Side-chain substitutions in a minibinder against carboxylesterase 2

The target is carboxylesterase 2 from Gammaproteobacteria.

Target sequence: MHPELSTINITPTSTHKYSVIWLHGLGADGHDFESIVPSLQLKAEANIHFVFPNAPIQPVTINNHMKMRAWFDILAMSLEKHTVDIPGIYQSADLVQKLIQKELDKGITAENIMLAGFSQGGAIALHVGLRYPQKLAGILALSTYLPTIDQLRSEGSVAGKTTPIFMAHGILDGVIAIEAGKLTFDNLTSLGYCIEWHDYLMEHSVCAEEILHMSAFMNLIFI

Starting binder sequence: MTEKELRELYLEYYKREGSTELLKKLYKYALRLTEEEYEEVKKAETLAELRFAIRKIYFERFGI

Predicted starting complex, target first:
Amino acid sequence: MHPELSTINITPTSTHKYSVIWLHGLGADGHDFESIVPSLQLKAEANIHFVFPNAPIQPVTINNHMKMRAWFDILAMSLEKHTVDIPGIYQSADLVQKLIQKELDKGITAENIMLAGFSQGGAIALHVGLRYPQKLAGILALSTYLPTIDQLRSEGSVAGKTTPIFMAHGILDGVIAIEAGKLTFDNLTSLGYCIEWHDYLMEHSVCAEEILHMSAFMNLIFI
Amino acid sequence: MTEKELRELYLEYYKREGSTELLKKLYKYALRLTEEEYEEVKKAETLAELRFAIRKIYFERFGI
């Protein structure tokens, strides 16, 4: 069992009502998405605790075993998709579940906890959120895909079917081809998940239009 | 290619349901591909080959 993750936190100015756990991409850290918060234009009365955990530092195989913050290792690249460290995904899922529990321990219900992630972090947000035994506030899965989609049929929770999912992707994404994200979206739709899809003229990134759409999605949830 | 021309090419790509040839041009402009890089990209015969060629260029430039 890994030690508890360190986090960057933005605390609410009044009574804590909602929490967002936001997972960064490969090689970044908990500061990477900190500046998105004012851009989201979220309702002040939502009183949100933002939690930006730092992924464990680990060697990454495709980068000549260079140590960086990663949720899971990337073992190989191929024409169709990466070969990734599936056990590492489950290890990171355990760490994120501990972060969810910390929010619950503060008196926040699961329905008021949102998971968000970019790239690898998005994969973890999907993996955890769709298996979580209680309905979450929502899932933001940005520029990502679900490597554990095959296991979802047996591991997915009933509650996960009701958690709203926002997926977004760049048509020019050079790290995770949009086809991988769209295949995840199509598979989740066919399995009956509550999911919406957005694509944009961008690379492996988050654009201004995407932030406006995320703002609308989140503000409808944070009532 | 100007930003206006890029947006027009993007709309054409969307209208034609993701033409691979239009996507090569979009990549050329958006990633500012060198002549050598674009010649490699043009060799792709399938969408999967195109995406992988771009993936390799992106990895070489950014390490991710």
């Amino acid at each position: 069992m890994h030690p508890e993750l360190s986090t960057i936190n933005i605390t609410p100015t009044s009574t804590h009502k909602y929490s967002v756990i936001w997972l960064h991409g490969l090689g970044a850290d908990g500061h990477d998405f900190e500046s998105i918060v004012p851009s989201l234009q979220l309702k002040a009365e939502a009183n949100i605790h933002f939690v930006f955990p730092n992924a464990p530092i680990q060697p990454v195989t495709i980068n000549n075993h260079m140590k960086m913050r990663a949720w899971f290792d990337i073992l190989a690249m191929s024409l169709e998709k990466h070969t990734v460290d599936i056990p590492g995904i489950y290890q990171s899922a355990d760490l994120v579940q501990k972060l969810i529990q910390k929010e619950l321990d503060k008196g926040i219900t699961a329905e008021n906890i949102m998971l968000a992630g970019f790239s690898q972090g998005g994969a973890i947000a999907l993996h955890v959120g769709l298996r979580y035994p209680q309905k979450l506030a929502g899932i933001l899965a940005l520029s990502t895909y679900l490597p554990t989609i095959d296991q979802l049929r047996s591991e997915g929770s009933v509650a996960g079917k009701t958690t709203p999912i926002f997926m977004a992707h760049g048509i020019l994404d050079g790290v995770i081809a949009i086809e991988a994200g769209k295949l995840t979206f199509d598979n989740l739709t066919s399995l009956g998940y509550c999911i919406e899809w957005h694509d944009y003229l961008m690379e492996h990134s988050v654009c201004a239009e995407e932030i406006l759409h995320m703002s609308a999605f989140m503000n409808l949830i944070f009532i | 290619m100007t930003e206006k021309e890029l947006r027009e090419l993007y709309l054409e790509y969307y209208k034609r349901e993701g033409s691979t040839e239009l996507l090569k041009k979009l990549y050329k402009y958006a990633l500012r591909l060198t002549e050598e890089e674009y010649e490699e990209v043009k060799k792709a015969e399938t969408l999967a080959e195109l995406r992988f060629a771009i993936r390799k260029i992106y990895f070489e430039r950014f390490g991710i």

All structures and effects on binding described here are computed predictions, not measurements.

The first variant carries Ile54Ser, in helix 4 of the binder, and predicted affinity decreases sharply. Ile54 only grazes target Gly174, yet with serine the binder can no longer be placed on the target with confidence. So slight a contact does not explain the loss. The starting design remains the running best.

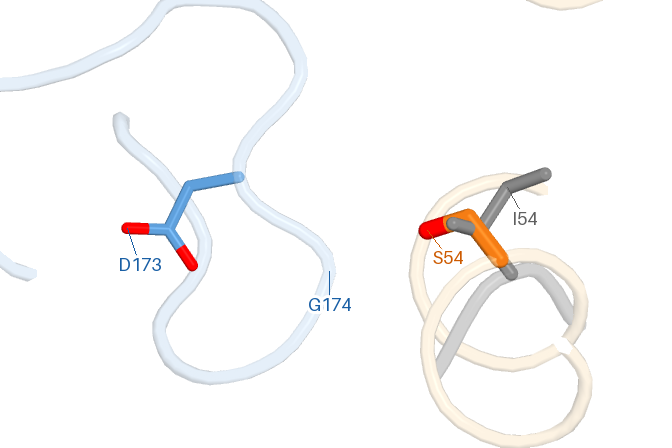
Ile54Ser near target Asp173 and Gly174, with the old side chain in gray, the new one in orange and target residues in blue. Only one of the repeated predictions is pictured each time, with dashes for its possible hydrogen bonds; the discussion ignores those that don't recur across predictions.

Arg51Lys, in the same helix, is predicted to be very harmful. Arg51 forms a hydrogen bond to the backbone of target Ile171, rests against Ala177 and makes a salt bridge with Glu179. The lysine variant has no reliable binding pose. Lysine keeps the positive charge, which suggests that the site also depends on arginine's reach and its branched, hydrogen-bonding guanidinium group. Arginine is retained.

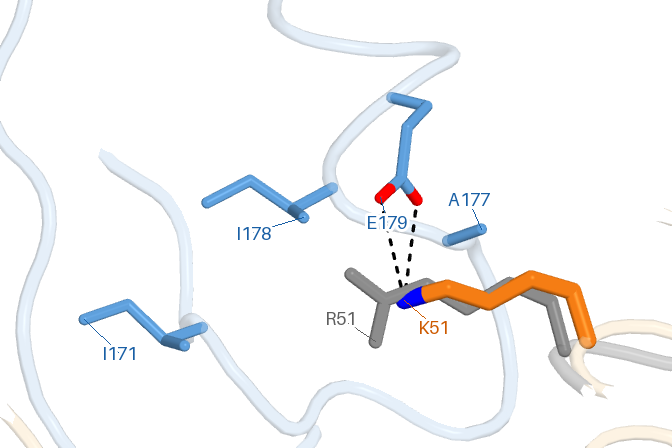
Arg51Lys with target Ile171, Ala177, Ile178 and Glu179.

In helix 2, Leu23Trp is expected to hurt. The leucine lightly brushes target Leu172, and with tryptophan the binder's placement becomes uncertain. The bulky indole may not fit the available space, and the substitution is dropped.

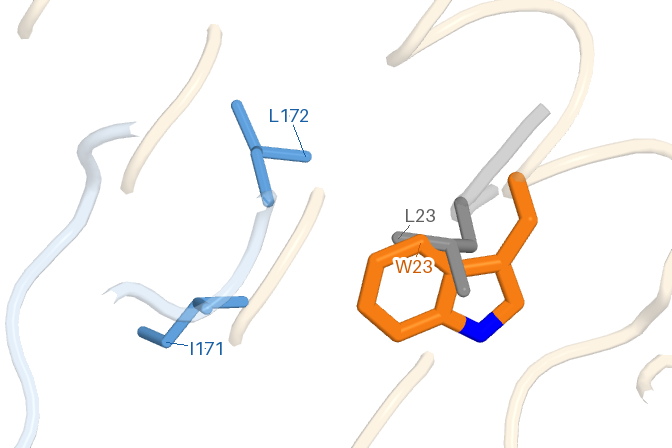
Leu23Trp beside target Ile171 and Leu172.

With Arg7Lys/Tyr14Lys, both in helix 1, predicted affinity increases greatly. Neither original residue has a steady contact with the target. Lys7 now just reaches target Leu201, while Lys14 forms a salt bridge with target Asp199. The new charge pair is a plausible source of the gain, but the substitutions arrive together and neither can be credited alone. This variant becomes the running best.

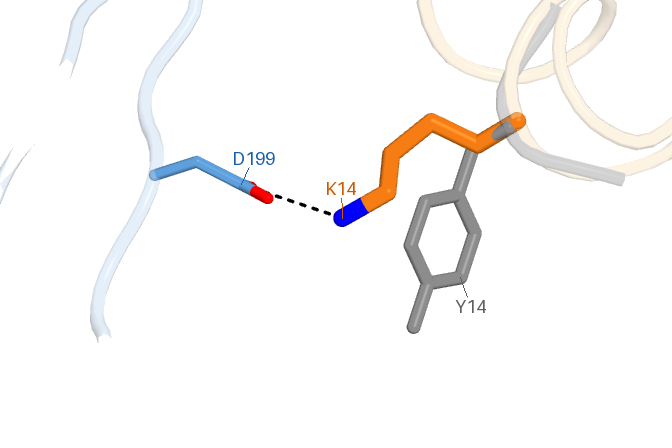
Tyr14Lys with target Asp199.

Arg16Asn, also in helix 1, is predicted to be harmless, leaving the design about level with the running best. Neither side chain makes a lasting contact with the target, which probably explains the indifference. The substitution is not carried forward.

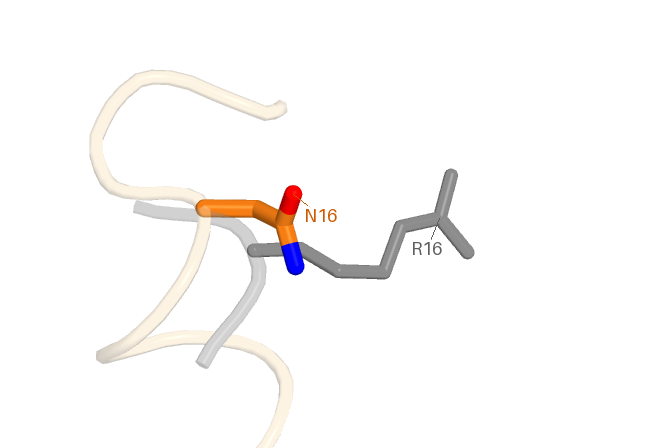
Arg16Asn, with no target residue close enough to be drawn.

The modelled interface deteriorates markedly with Ile54Met/Phe59Leu in helix 4. Methionine, like isoleucine, only skims target Gly174. Phe59 lies against target Ile62, Asn63 and Met77, whereas leucine loses Ile62 and scarcely reaches the others. A new contact between binder Leu31 and target Leu172 does not compensate. Losing the broad aromatic face may be the cause, although the methionine could contribute. Both substitutions are discarded.

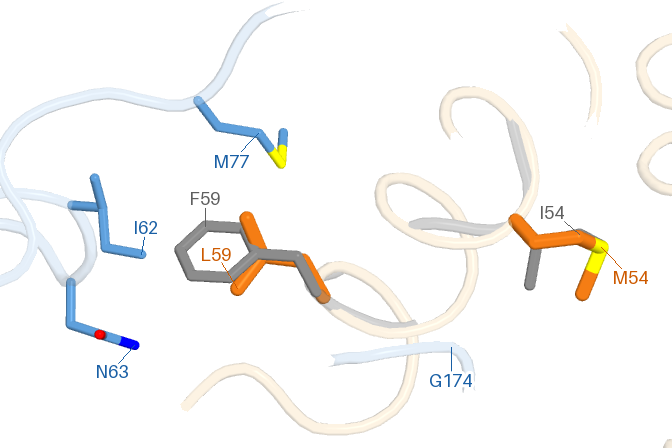
Ile54Met/Phe59Leu with target Ile62, Asn63, Met77 and Gly174.

Tyr13Trp, in helix 1, is predicted to be harmful. Either ring sits against target Ile171, and the variant even gains a hydrogen bond from binder Tyr10 to target Asp199. The contacts do not account for the decline, and Tyr13 stays.

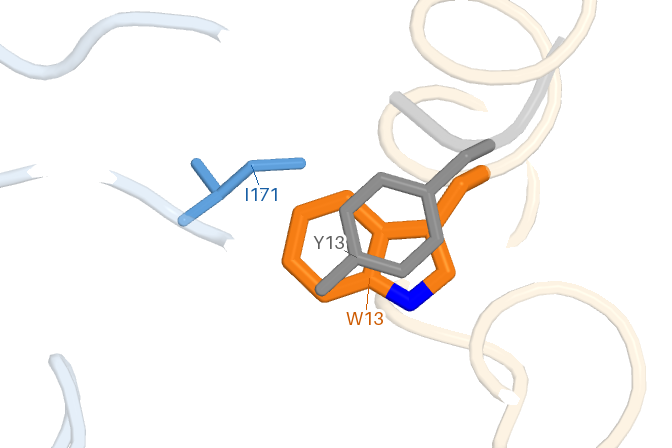
Tyr13Trp beside target Ile171.

For Tyr10Leu, a turn away on the same helix, predicted affinity decreases. Leucine meets the same target residues as tyrosine, Ile171 and Leu201. The flat ring perhaps covers this hydrophobic patch more fully than the smaller, branched side chain. The running best is unchanged.

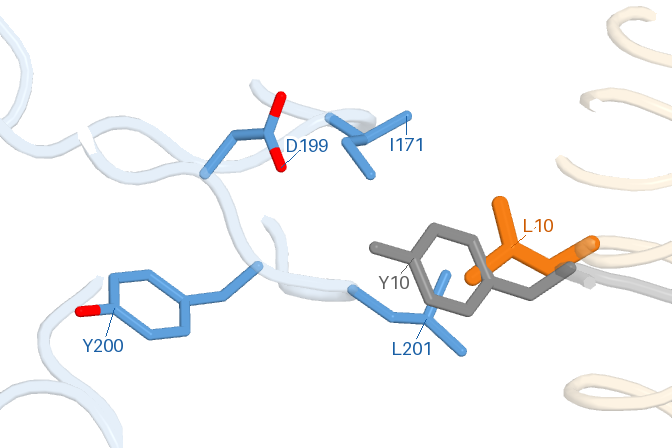
Tyr10Leu with target Ile171, Asp199, Tyr200 and Leu201.

Phe59Trp, in helix 4, is expected to hurt considerably. Tryptophan keeps the contact with target Ile62 but gives up Asn63 and Met77. Together with the earlier leucine-containing variant, this suggests that the surface suits the size and shape of a phenyl ring, and that hydrophobicity alone is not enough. Phe59 is kept.

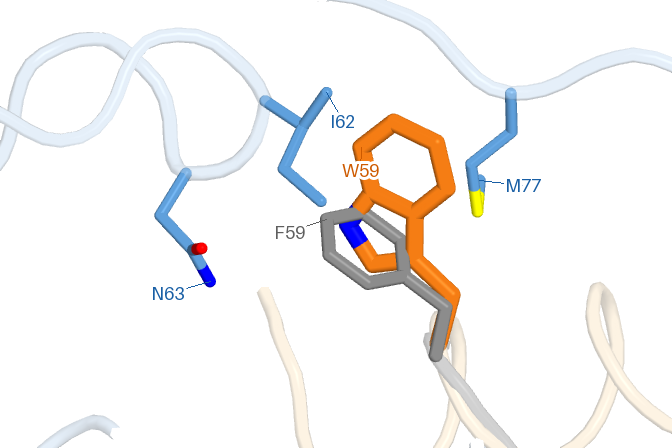
Phe59Trp with target Ile62, Asn63 and Met77.

Lys14Asn/Leu47Tyr alters helices 1 and 4, and predicted affinity decreases steeply. In the running best, Lys14 pairs with target Asp199 and Leu47 leans on target Glu179. The variant yields no dependable pose. Neutral asparagine cannot form a salt bridge, and tyrosine might crowd the glutamate that binder Arg51 uses, but the two effects cannot be separated. Neither substitution is adopted.

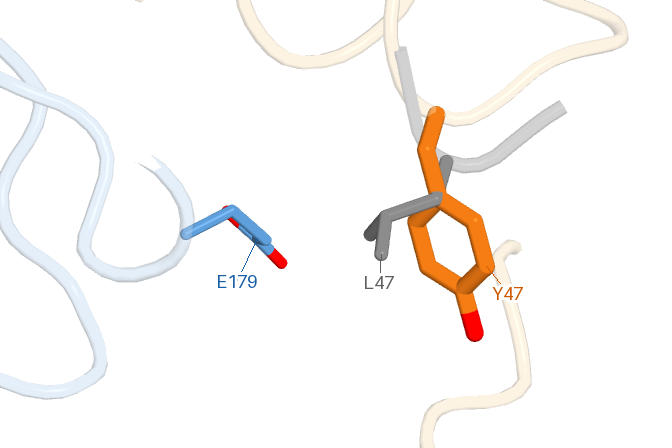
Leu47Tyr beside target Glu179.

Ile54Ser, now made in the design containing Lys7 and Lys14, is predicted to be helpful. The serine makes only glancing contact with target Asp173 and Gly174, where isoleucine grazed Gly174, and most of the change occurs elsewhere. Binder Leu6 gains contact with target Leu201, binder Leu31 with target Leu172, and binder Arg55 with target Gly174. In exchange, binder Phe52 leaves target Met77, and Arg55 loses its packing against target His82 and its hydrogen bond to the backbone of target Val175.

The smaller side chain may let the binder settle differently against the target's loops. The same substitution was very harmful in the predictions for the starting design, so its effect depends on the helix 1 substitutions, which perhaps steady the binder as it shifts. This variant becomes the running best.

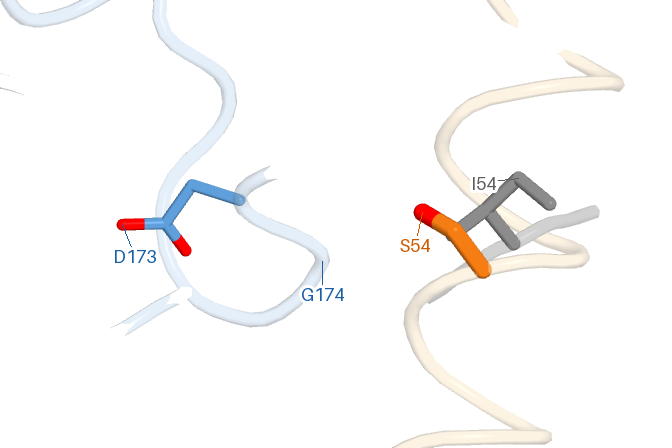
Ile54Ser with target Asp173 and Gly174.

Leu26Lys/Ala48Gly, in helices 2 and 4, is predicted to be strongly harmful. Leu26 rests on target Leu201, and Ala48 is in marginal contact with target Leu79. After the change, no trustworthy arrangement of the complex emerges. Lysine brings a charge to a hydrophobic contact and glycine tends to weaken helices, so either could be responsible. The pair is set aside.

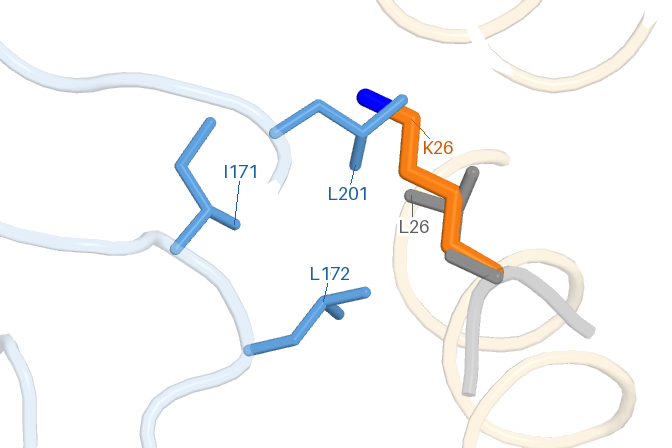
Leu26Lys with target Ile171, Leu172 and Leu201.

With Tyr27Leu/Ala48Val, in the same two helices, the modelled interface deteriorates greatly. Leu27 keeps the tyrosine's contact with target Leu172, and Val48 presses on target Leu79 and Glu80, where alanine hardly reached Leu79. Binder Tyr58 gains target Gly174 and loses Glu203. These contacts offer no clear explanation, and neither substitution can be singled out. The running best stands.

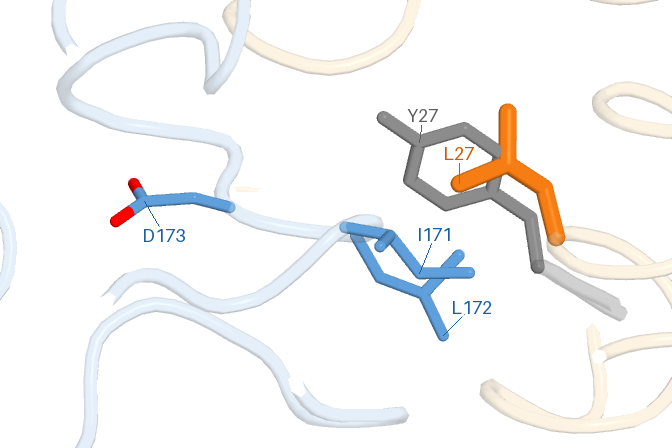
Tyr27Leu with target Ile171, Leu172 and Asp173.

Tyr27Glu, on its own, is expected to hurt badly. The tyrosine lies against target Leu172, and the glutamate variant cannot be positioned reliably. A carboxylate is probably a poor partner for that leucine and may also be repelled by nearby target Asp173. Both variants at this position are consistent with a preference for the aromatic ring, which is retained.

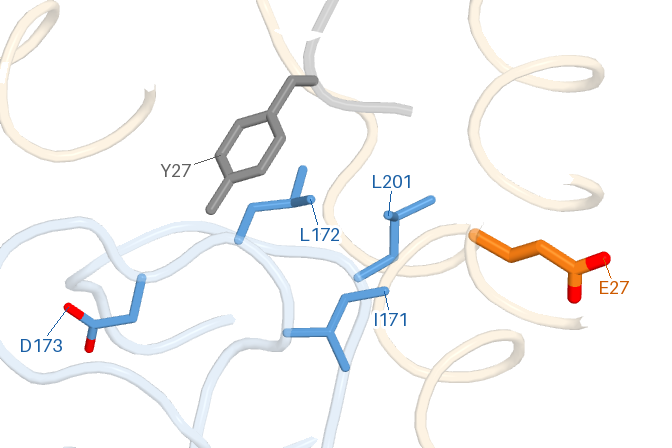
Tyr27Glu, laid onto the earlier design's pose, with target Ile171, Leu172, Asp173 and Leu201.

For Arg51Asn/Phe52Trp, in helix 4, predicted affinity decreases by a wide margin. Asn51 still touches target Ala177, but it loses the hydrogen bond to the Ile171 backbone and offers Glu179 a hydrogen bond in place of a salt bridge. Trp52 keeps the phenylalanine's contacts with target Ser78 and Leu79 and adds Met77. Loss of the arginine is a reasonable suspect given Arg51Lys, although the tryptophan is not tested alone. The variant is not kept.

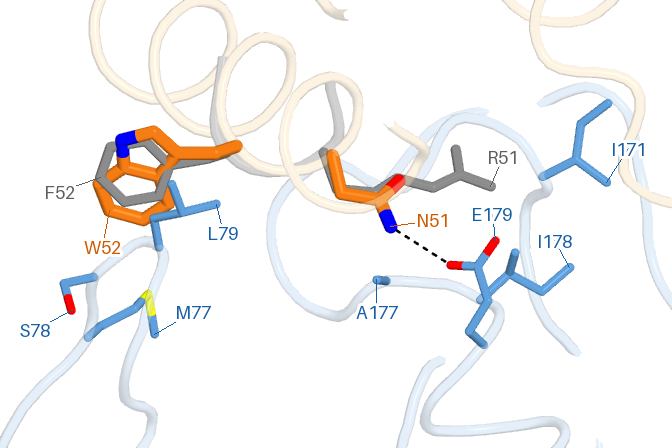
Arg51Asn/Phe52Trp with target Met77, Ser78, Leu79, Ile171, Ala177, Ile178 and Glu179.

The best design overall is Arg7Lys/Tyr14Lys/Ile54Ser. Its interface is modelled with confidence, and it is predicted to be far better than the starting design.

Final binder sequence: MTEKELKELYLEYKKREGSTELLKKLYKYALRLTEEEYEEVKKAETLAELRFASRKIYFERFGI

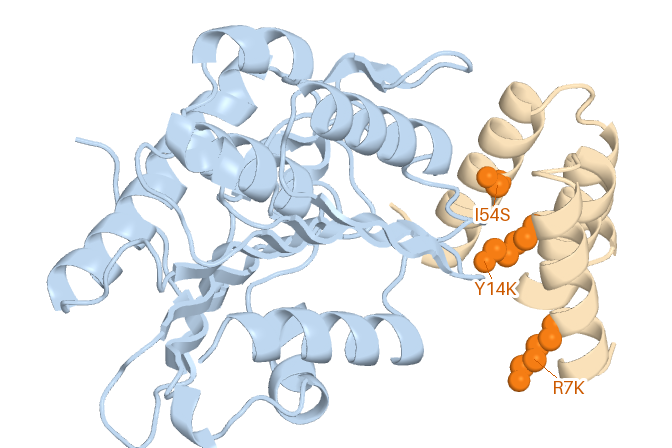
The whole final complex, with the target in pale blue, the binder in pale orange and the side chains that differ from the start as orange spheres.

The predictions favor a binder that covers the target's hydrophobic loop residues Ile171, Leu172 and Leu201 with aromatic and aliphatic side chains. Binder Leu6, Tyr10, Tyr13, Leu26, Tyr27, Ala30 and Leu31 provide that cover, with tyrosine preferred over the alternatives tried at 10, 13 and 27. They also favor arginine at binder position 51, linking the target's Ile171 backbone to Glu179. Along the same helix, Leu47 meets target Glu179, Phe52 meets target Ser78 and Leu79, Arg55 meets target Met77 and Gly174, and Tyr58 meets target Val175, Glu203 and His204.

Lysines at binder positions 7 and 14 are favored as a pair, and phenylalanine is preferred at 59, although none of these is among the final model's main contacts. Serine at 54 is favored only with the lysines present. The predictions argue against replacing binder Arg51, putting tryptophan at 13, 23 or 59, or bringing charge into the hydrophobic cover, most clearly at position 27.